The starting design is a 67-residue minibinder that lays two helices against its target, a DUF86 domain-containing protein.

Target: MDTTESILTSVKKLLGIDESYTHFDADLIMHINSVFSILGQMGVGPKKGFAISGADEKWSDFLEDDPGRLALVKSYMHLKVRLLFDLPTASSAVDAMNRQISEFEWRLFVAADNAAREGESQNG

Starting binder: NEMDIKQLIKYLIEIIALTKKLIKVLKRLASSSSSSSSSLEAEAEALIDEIGHLTRMATRIIRIILQ

Modelled complex:
């Protein structure tokens, strides 16, 4: 995915929702923002927090200089929002998605912790 | 609501197309040997999952229209 792509539009695309169909946008924004809150608690993203209000916010607005971490963030966002917005009926599918989510949370936590330690070391 | 009906019709058309594809996969499964069936089973499972997703999306729109 392109780092200059709209966050809302990218989530809609993965859910099979046309960009021009806006009647799910309020619910999607609520779910997306709940995931950004979780990411903030994990130390991922701007220190002040991050939220979207529409289609204008881009992935580069959240994390500009770390394409590896941003790829993890996108994958995490898409899995979490899929579960929140469109929970599959098969329990095995939900279980697989939850396992992937746990793995991404671990990776994102470790990456955020390493970045914080790197910043402290560089001053010494 | 014109936007709602347009989107709903789009989902229904796609559900029909995927259902036709699923029928073809299931017919091949019914006639396949055990060595070739694992890829067909995976394809059928993916189609069933996508049809389910689109059906739930269509249901959301129907609820919006009927409010």
């Amino acid at each position: 995915m392109d780092t200059t792509e709209s966050i809302l539009t990218s989530v809609k695309k993965l859910l099979g929702i046309d960009e021009s169909y806006t009647h799910f946008d309020a619910d999607l924004i609520m779910h997306i923002n709940s995931v950004f809150s979780i990411l903030g608690q994990m130390g991922v993203g701007p220190k002040k927090g991050f939220a979207i209000s529409g289609a204008d916010e881009k992935w580069s607005d959240f994390l500009e200089d770390d394409p590896g971490r941003l790829a993890l963030v996108k994958s995490y966002m898409h899995l979490k929002v899929r579960l929140l917005f469109d929970l599959p009926t098969a329990s095995s599918a939900v279980d697989a998605m939850n396992r992937q989510i746990s793995e991404f949370e671990w990776r994102l936590f470790v990456a955020a912790d390493n970045a914080a330690r790197e910043g402290e070391s560089q001053n010494g | 609501n014109e936007m709602d009906i347009k989107q709903l019709i789009k989902y229904l058309i796609e559900i029909i197309a995927l259902t036709k594809k699923l029928i073809k996969v299931l017919k091949r499964l019914a006639s396949s040997s055990s060595s070739s069936s694992s890829s067909l089973e995976a394809e059928a499972e993916a189609l069933i999952d996508e049809i389910g997703h689109l059906t739930r999306m269509a249901t959301r729109i129907i609820r919006i229209i009927l409010q």

On helix 1, binder residues M3, D4, Q7, K10 and Y11 follow the target stretch from G16 to H23. On helix 2, D49, H53 and R56 face the target's charged R82 and D86, while M57, R60, I61 and I64 cover an aromatic patch formed by target Y21, F24 and F85. All structures and binding effects described here are inferred by computation, not observed in experiments. Each candidate is made from the incumbent, the best design so far, and compared with it.

## Candidate 1: D4E/Q7K

Binder D4 hydrogen-bonds to target Y21 and H23, and Q7 rests against target D18 and Y21. The candidate ranks far worse. It cannot be placed reliably on the target, so contacts offer no explanation.

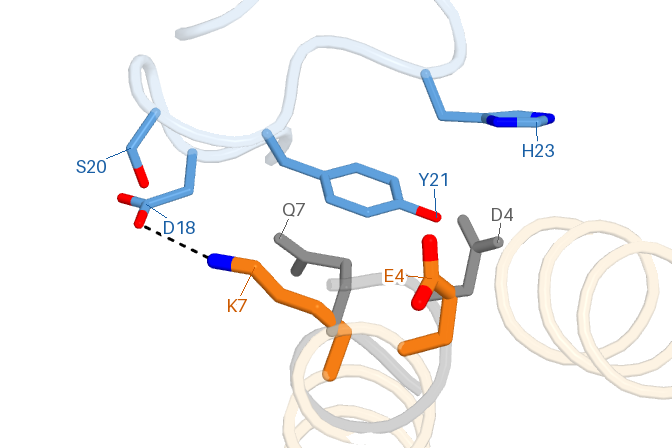
D4E/Q7K near target D18, Y21 and H23, with old side chains gray, new ones orange and target residues blue. Dashes in these pictures mark polar contacts in a single prediction; the text follows the consensus of the predictions, so the two can differ.

## Candidate 2: M3Q/R60S

M3 lies against target Y21 and H23. R60 touches target F24 and F85, bonds to the F85 backbone and forms a salt bridge with target D27. The modelled interaction gets weaker. No dependable binding geometry emerges, though serine is probably too short to do arginine's work.

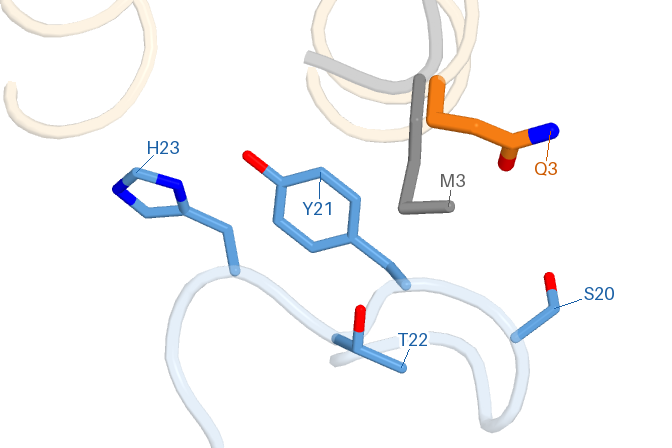
M3Q beside target Y21 and H23.

## Candidate 3: Y11F/D49E

Y11 contacts target G16 and hydrogen-bonds to its backbone, while D49 pairs with target R82. This candidate ranks far better and becomes the incumbent.

F11 touches target G16 and I17, and nearby binder Q7 now bonds to the G16 backbone. E49 keeps the salt bridge and reaches target P88, despite approaching the like charge of target D86. Better packing at either site may explain the gain.

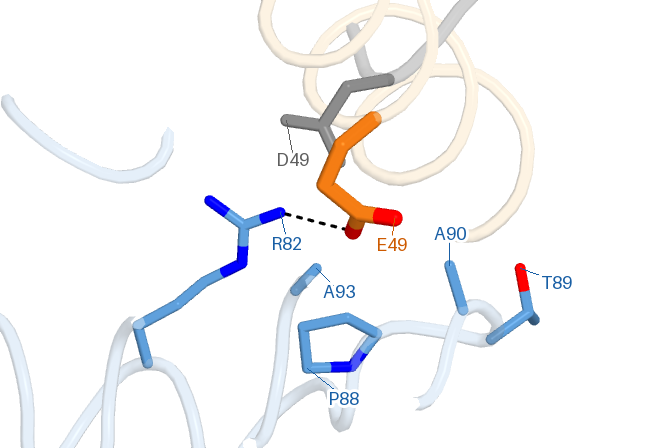
D49E near target R82, P88 and A93.

## Candidate 4: N1S

N1, at the binder's tip, has no lasting target contact. The ranking is essentially unchanged, and the incumbent stays. Serine finds no partner either.

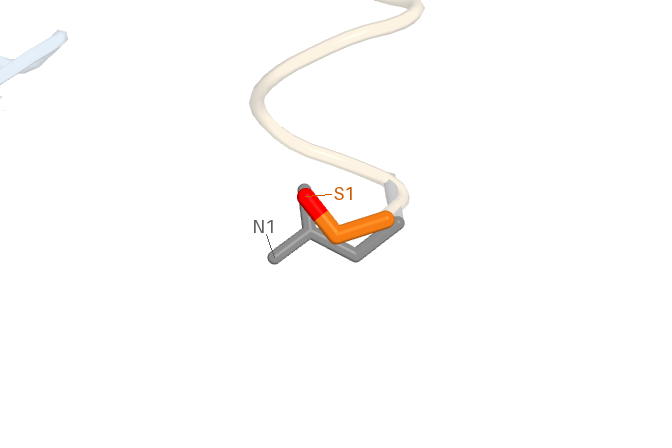
N1S, with no target residue close enough to draw.

## Candidate 5: E50L/R56M

E50 forms a salt bridge with target R82, and R56 with target D86. The modelled interaction becomes much weaker. The binder's placement is uncertain, but removing both complementary charges is a plausible cause.

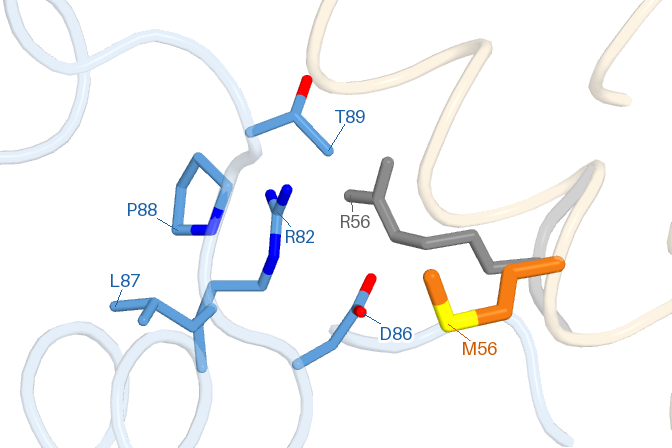
R56M near target R82 and D86.

## Candidate 6: S31K/I61M

S31 lies outside the interface, whereas I61 sits against target Y21 and F24. The design ranks better, and both mutations carry forward.

K31 does not engage the target. M61 keeps both aromatic partners, and binder I64 gains contact with target F24. Flexible methionine may fit the rings better than branched isoleucine, although its effect is not isolated.

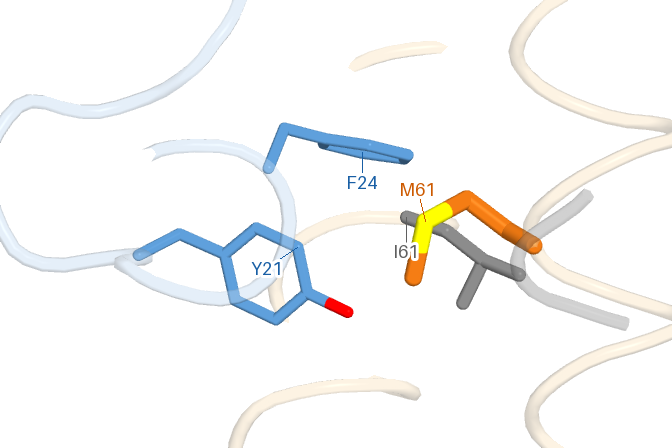
I61M beside target Y21 and F24.

## Candidate 7: L54S/M61A

L54 grazes target L15, and M61 covers target Y21 and F24. The result is a far worse ranking. S54 has no stable target contact and A61 scarcely reaches the rings, suggesting that lost hydrophobic bulk at one or both positions is costly.

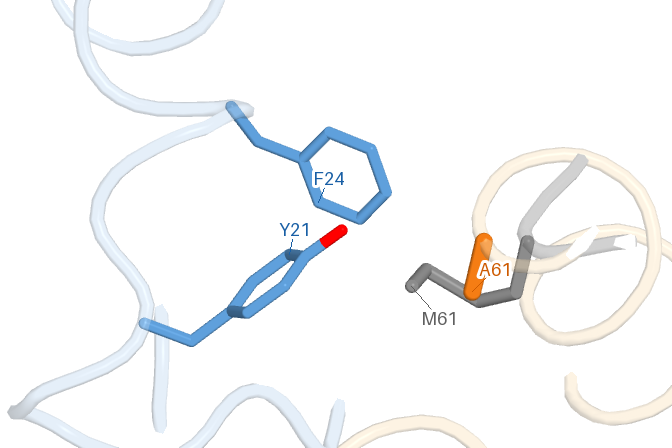
M61A beside target Y21 and F24.

## Candidate 8: E50V/R56L

In the incumbent, E50 and R56 pair with target R82 and D86, respectively. Replacing them greatly weakens the modelled interaction. L56 still touches target D86, but both salt bridges are gone. As in candidate 5, nonpolar side chains appear ill suited to this charged patch.

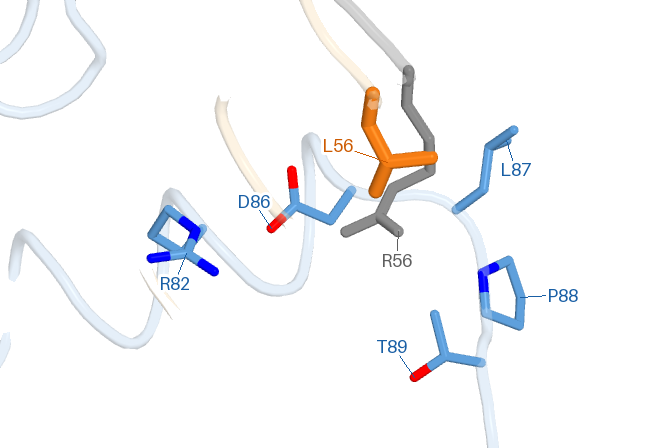
R56L near target R82, D86 and P88.

## Candidate 9: E49W

E49 pairs with target R82 and lies against target P88 and A93. With this single mutation, the design ranks far worse. W49 contacts target A93 and M97, and its backbone bonds to target R82, but these contacts apparently cannot replace the salt bridge.

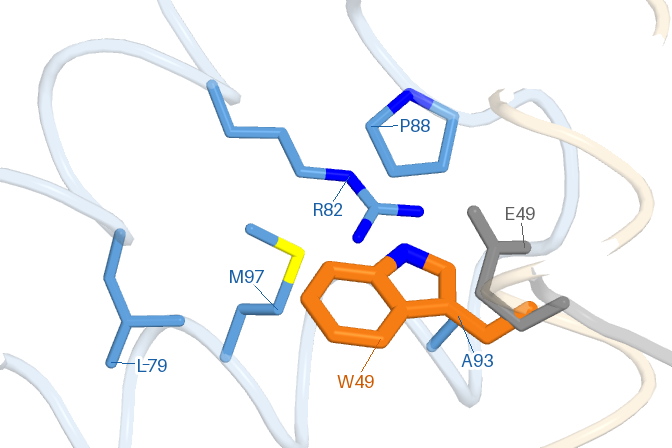
E49W among target R82, A93 and M97.

## Candidate 10: D4E/R56N

D4 hydrogen-bonds to target Y21, and R56 pairs with target D86. The modelled interaction weakens. E4 touches target Y21 without the hydrogen bond, while N56 offers target D86 a hydrogen bond in place of a salt bridge. Either loss could be responsible.

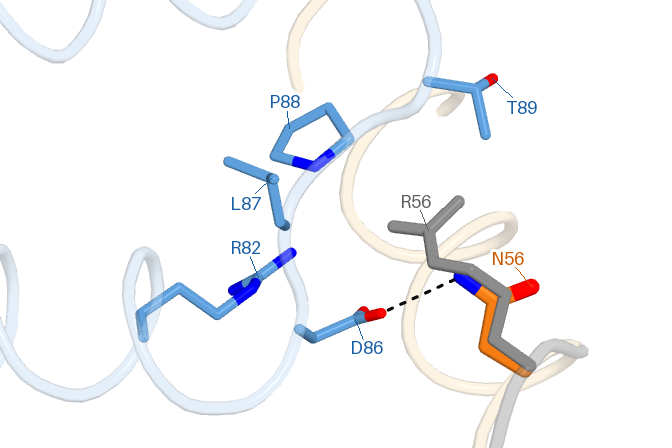
R56N near target R82 and D86.

## Candidate 11: Q7L/E49V

Q7 bonds to the backbone of target G16 and D18, and E49 pairs with target R82. The candidate ranks far worse. L7 preserves packing against target I17 and Y21, but its side chain cannot hydrogen-bond, and V49 only brushes target A93. The missing polar interactions probably matter.

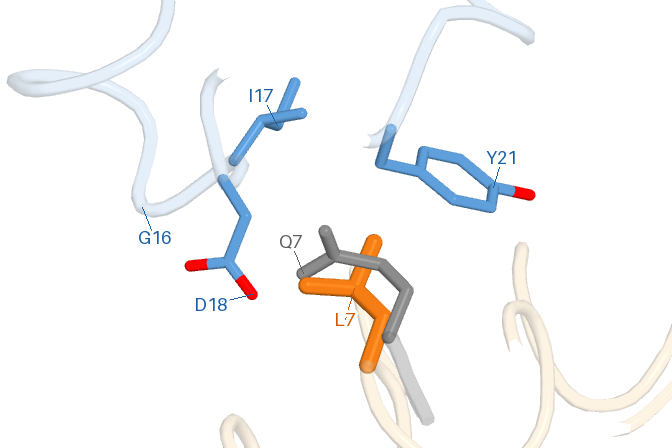
Q7L beside target G16, I17, D18 and Y21.

## Candidate 12: H53Y

H53 nestles among target L15, R82 and D86, hydrogen-bonding to the L15 backbone and to D86. The ranking holds about level, so the incumbent remains. Y53 keeps the packing and the backbone bond, suggesting that another ring can serve even without the bond to target D86.

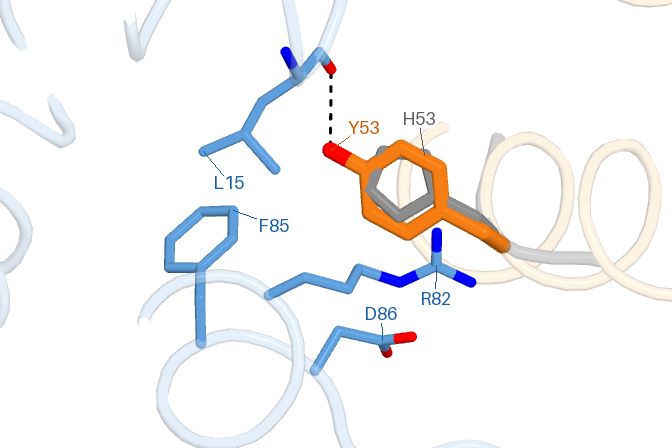
H53Y among target L15, R82 and D86.

## Candidate 13: Q7Y/E49D

Q7 holds the target backbone at G16 and D18, while E49 reaches target R82, P88 and A93. The modelled interaction is much weaker, and the binder has no reliable placement. Tyrosine may crowd the loop, or the shorter acid may lose reach, but no contacts confirm either idea.

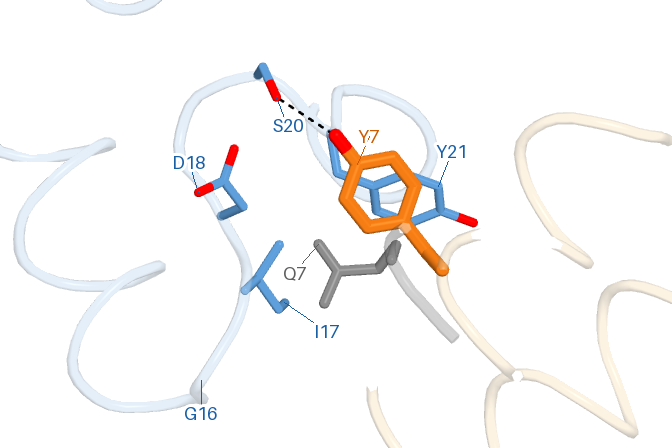
Q7Y near target G16, D18 and Y21.

## Candidate 14: H53Q

The H53 ring spans target L15, R82 and D86. Glutamine here ranks far worse. Q53 retains only contact with target R82, and binder E50 loses its salt bridge. Since tyrosine is tolerated, this site seems to need a ring that can bond to the target L15 backbone.

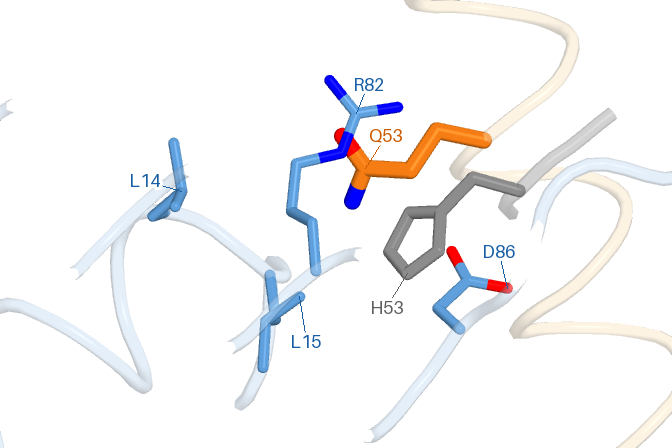
H53Q near target L15, R82 and D86.

## Candidate 15: F11Y/E50Q

F11 lies against target G16 and I17, and E50 pairs with target R82. Together the mutations sharply weaken the modelled interaction. Y11 bonds to the backbone of target L15 but leaves target I17, and neutral Q50 hardly meets target R82. Lost packing, lost charge or both may be the cause.

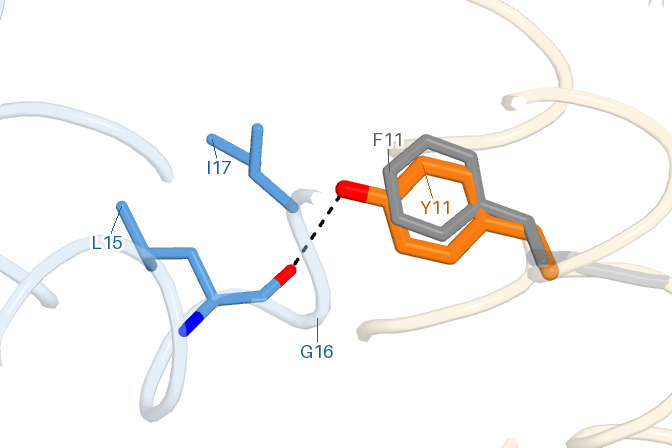
F11Y beside target L15, G16 and I17.

## Candidate 16: M57V

M57 rests against target F24 and F85. The candidate ranks worse. V57 reaches only target F24, and binder D4 loses its bond to target Y21. Polar contacts gained elsewhere apparently do not compensate for the shorter side chain.

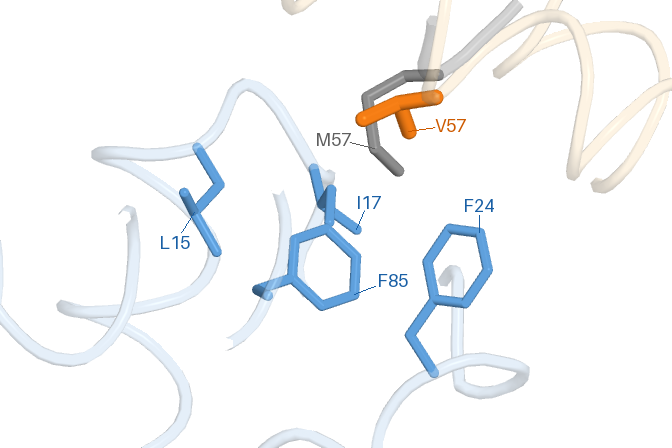
M57V near target F24 and F85.

## Candidate 17: L18T

Binder L18, on helix 1, makes no persistent contact with the target. The modelled interaction gets stronger, and the mutation is kept. T18 makes none either, so the contacts do not explain the gain.

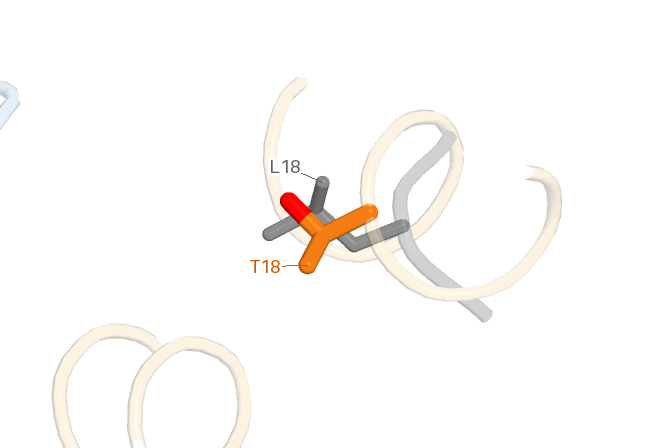
L18T, with no target residue near enough to show.

## What the target wants

The best design overall carries Y11F/L18T/S31K/D49E/I61M. It ranks far better than the start, and its interface is predicted with confidence.

Final binder: NEMDIKQLIKFLIEIIATTKKLIKVLKRLAKSSSSSSSSLEAEAEALIEEIGHLTRMATRMIRIILQ

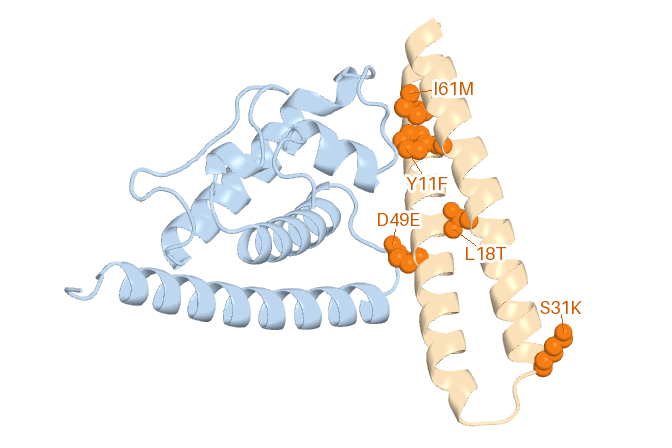
The final complex, with the target pale blue, the binder pale orange and side chains that differ from the start as orange spheres.

On helix 1, the predictions favor hydrogen-bonding partners for the target loop: D4 for target Y21, and Q7 for the backbone of target G16 and D18. Beside them, F11 supplies a nonpolar face for target G16 and I17.

On helix 2, they favor complementary charges, with E49 and E50 facing target R82 and R56 facing target D86. Position 53 suits a hydrogen-bonding ring, either histidine or tyrosine. The target's aromatic patch is best matched by long, flexible methionines at 57 and 61, with R60 holding the backbone of target F85.

The changes to avoid, by these predictions, are neutralizing the charge pairs, removing the ring at 53, shortening the methionines and disturbing the hydrogen bonds to the loop. The evidence is most direct at positions 49, 53 and 57, where single mutations isolate the effect; the other interface preferences rest on paired mutations.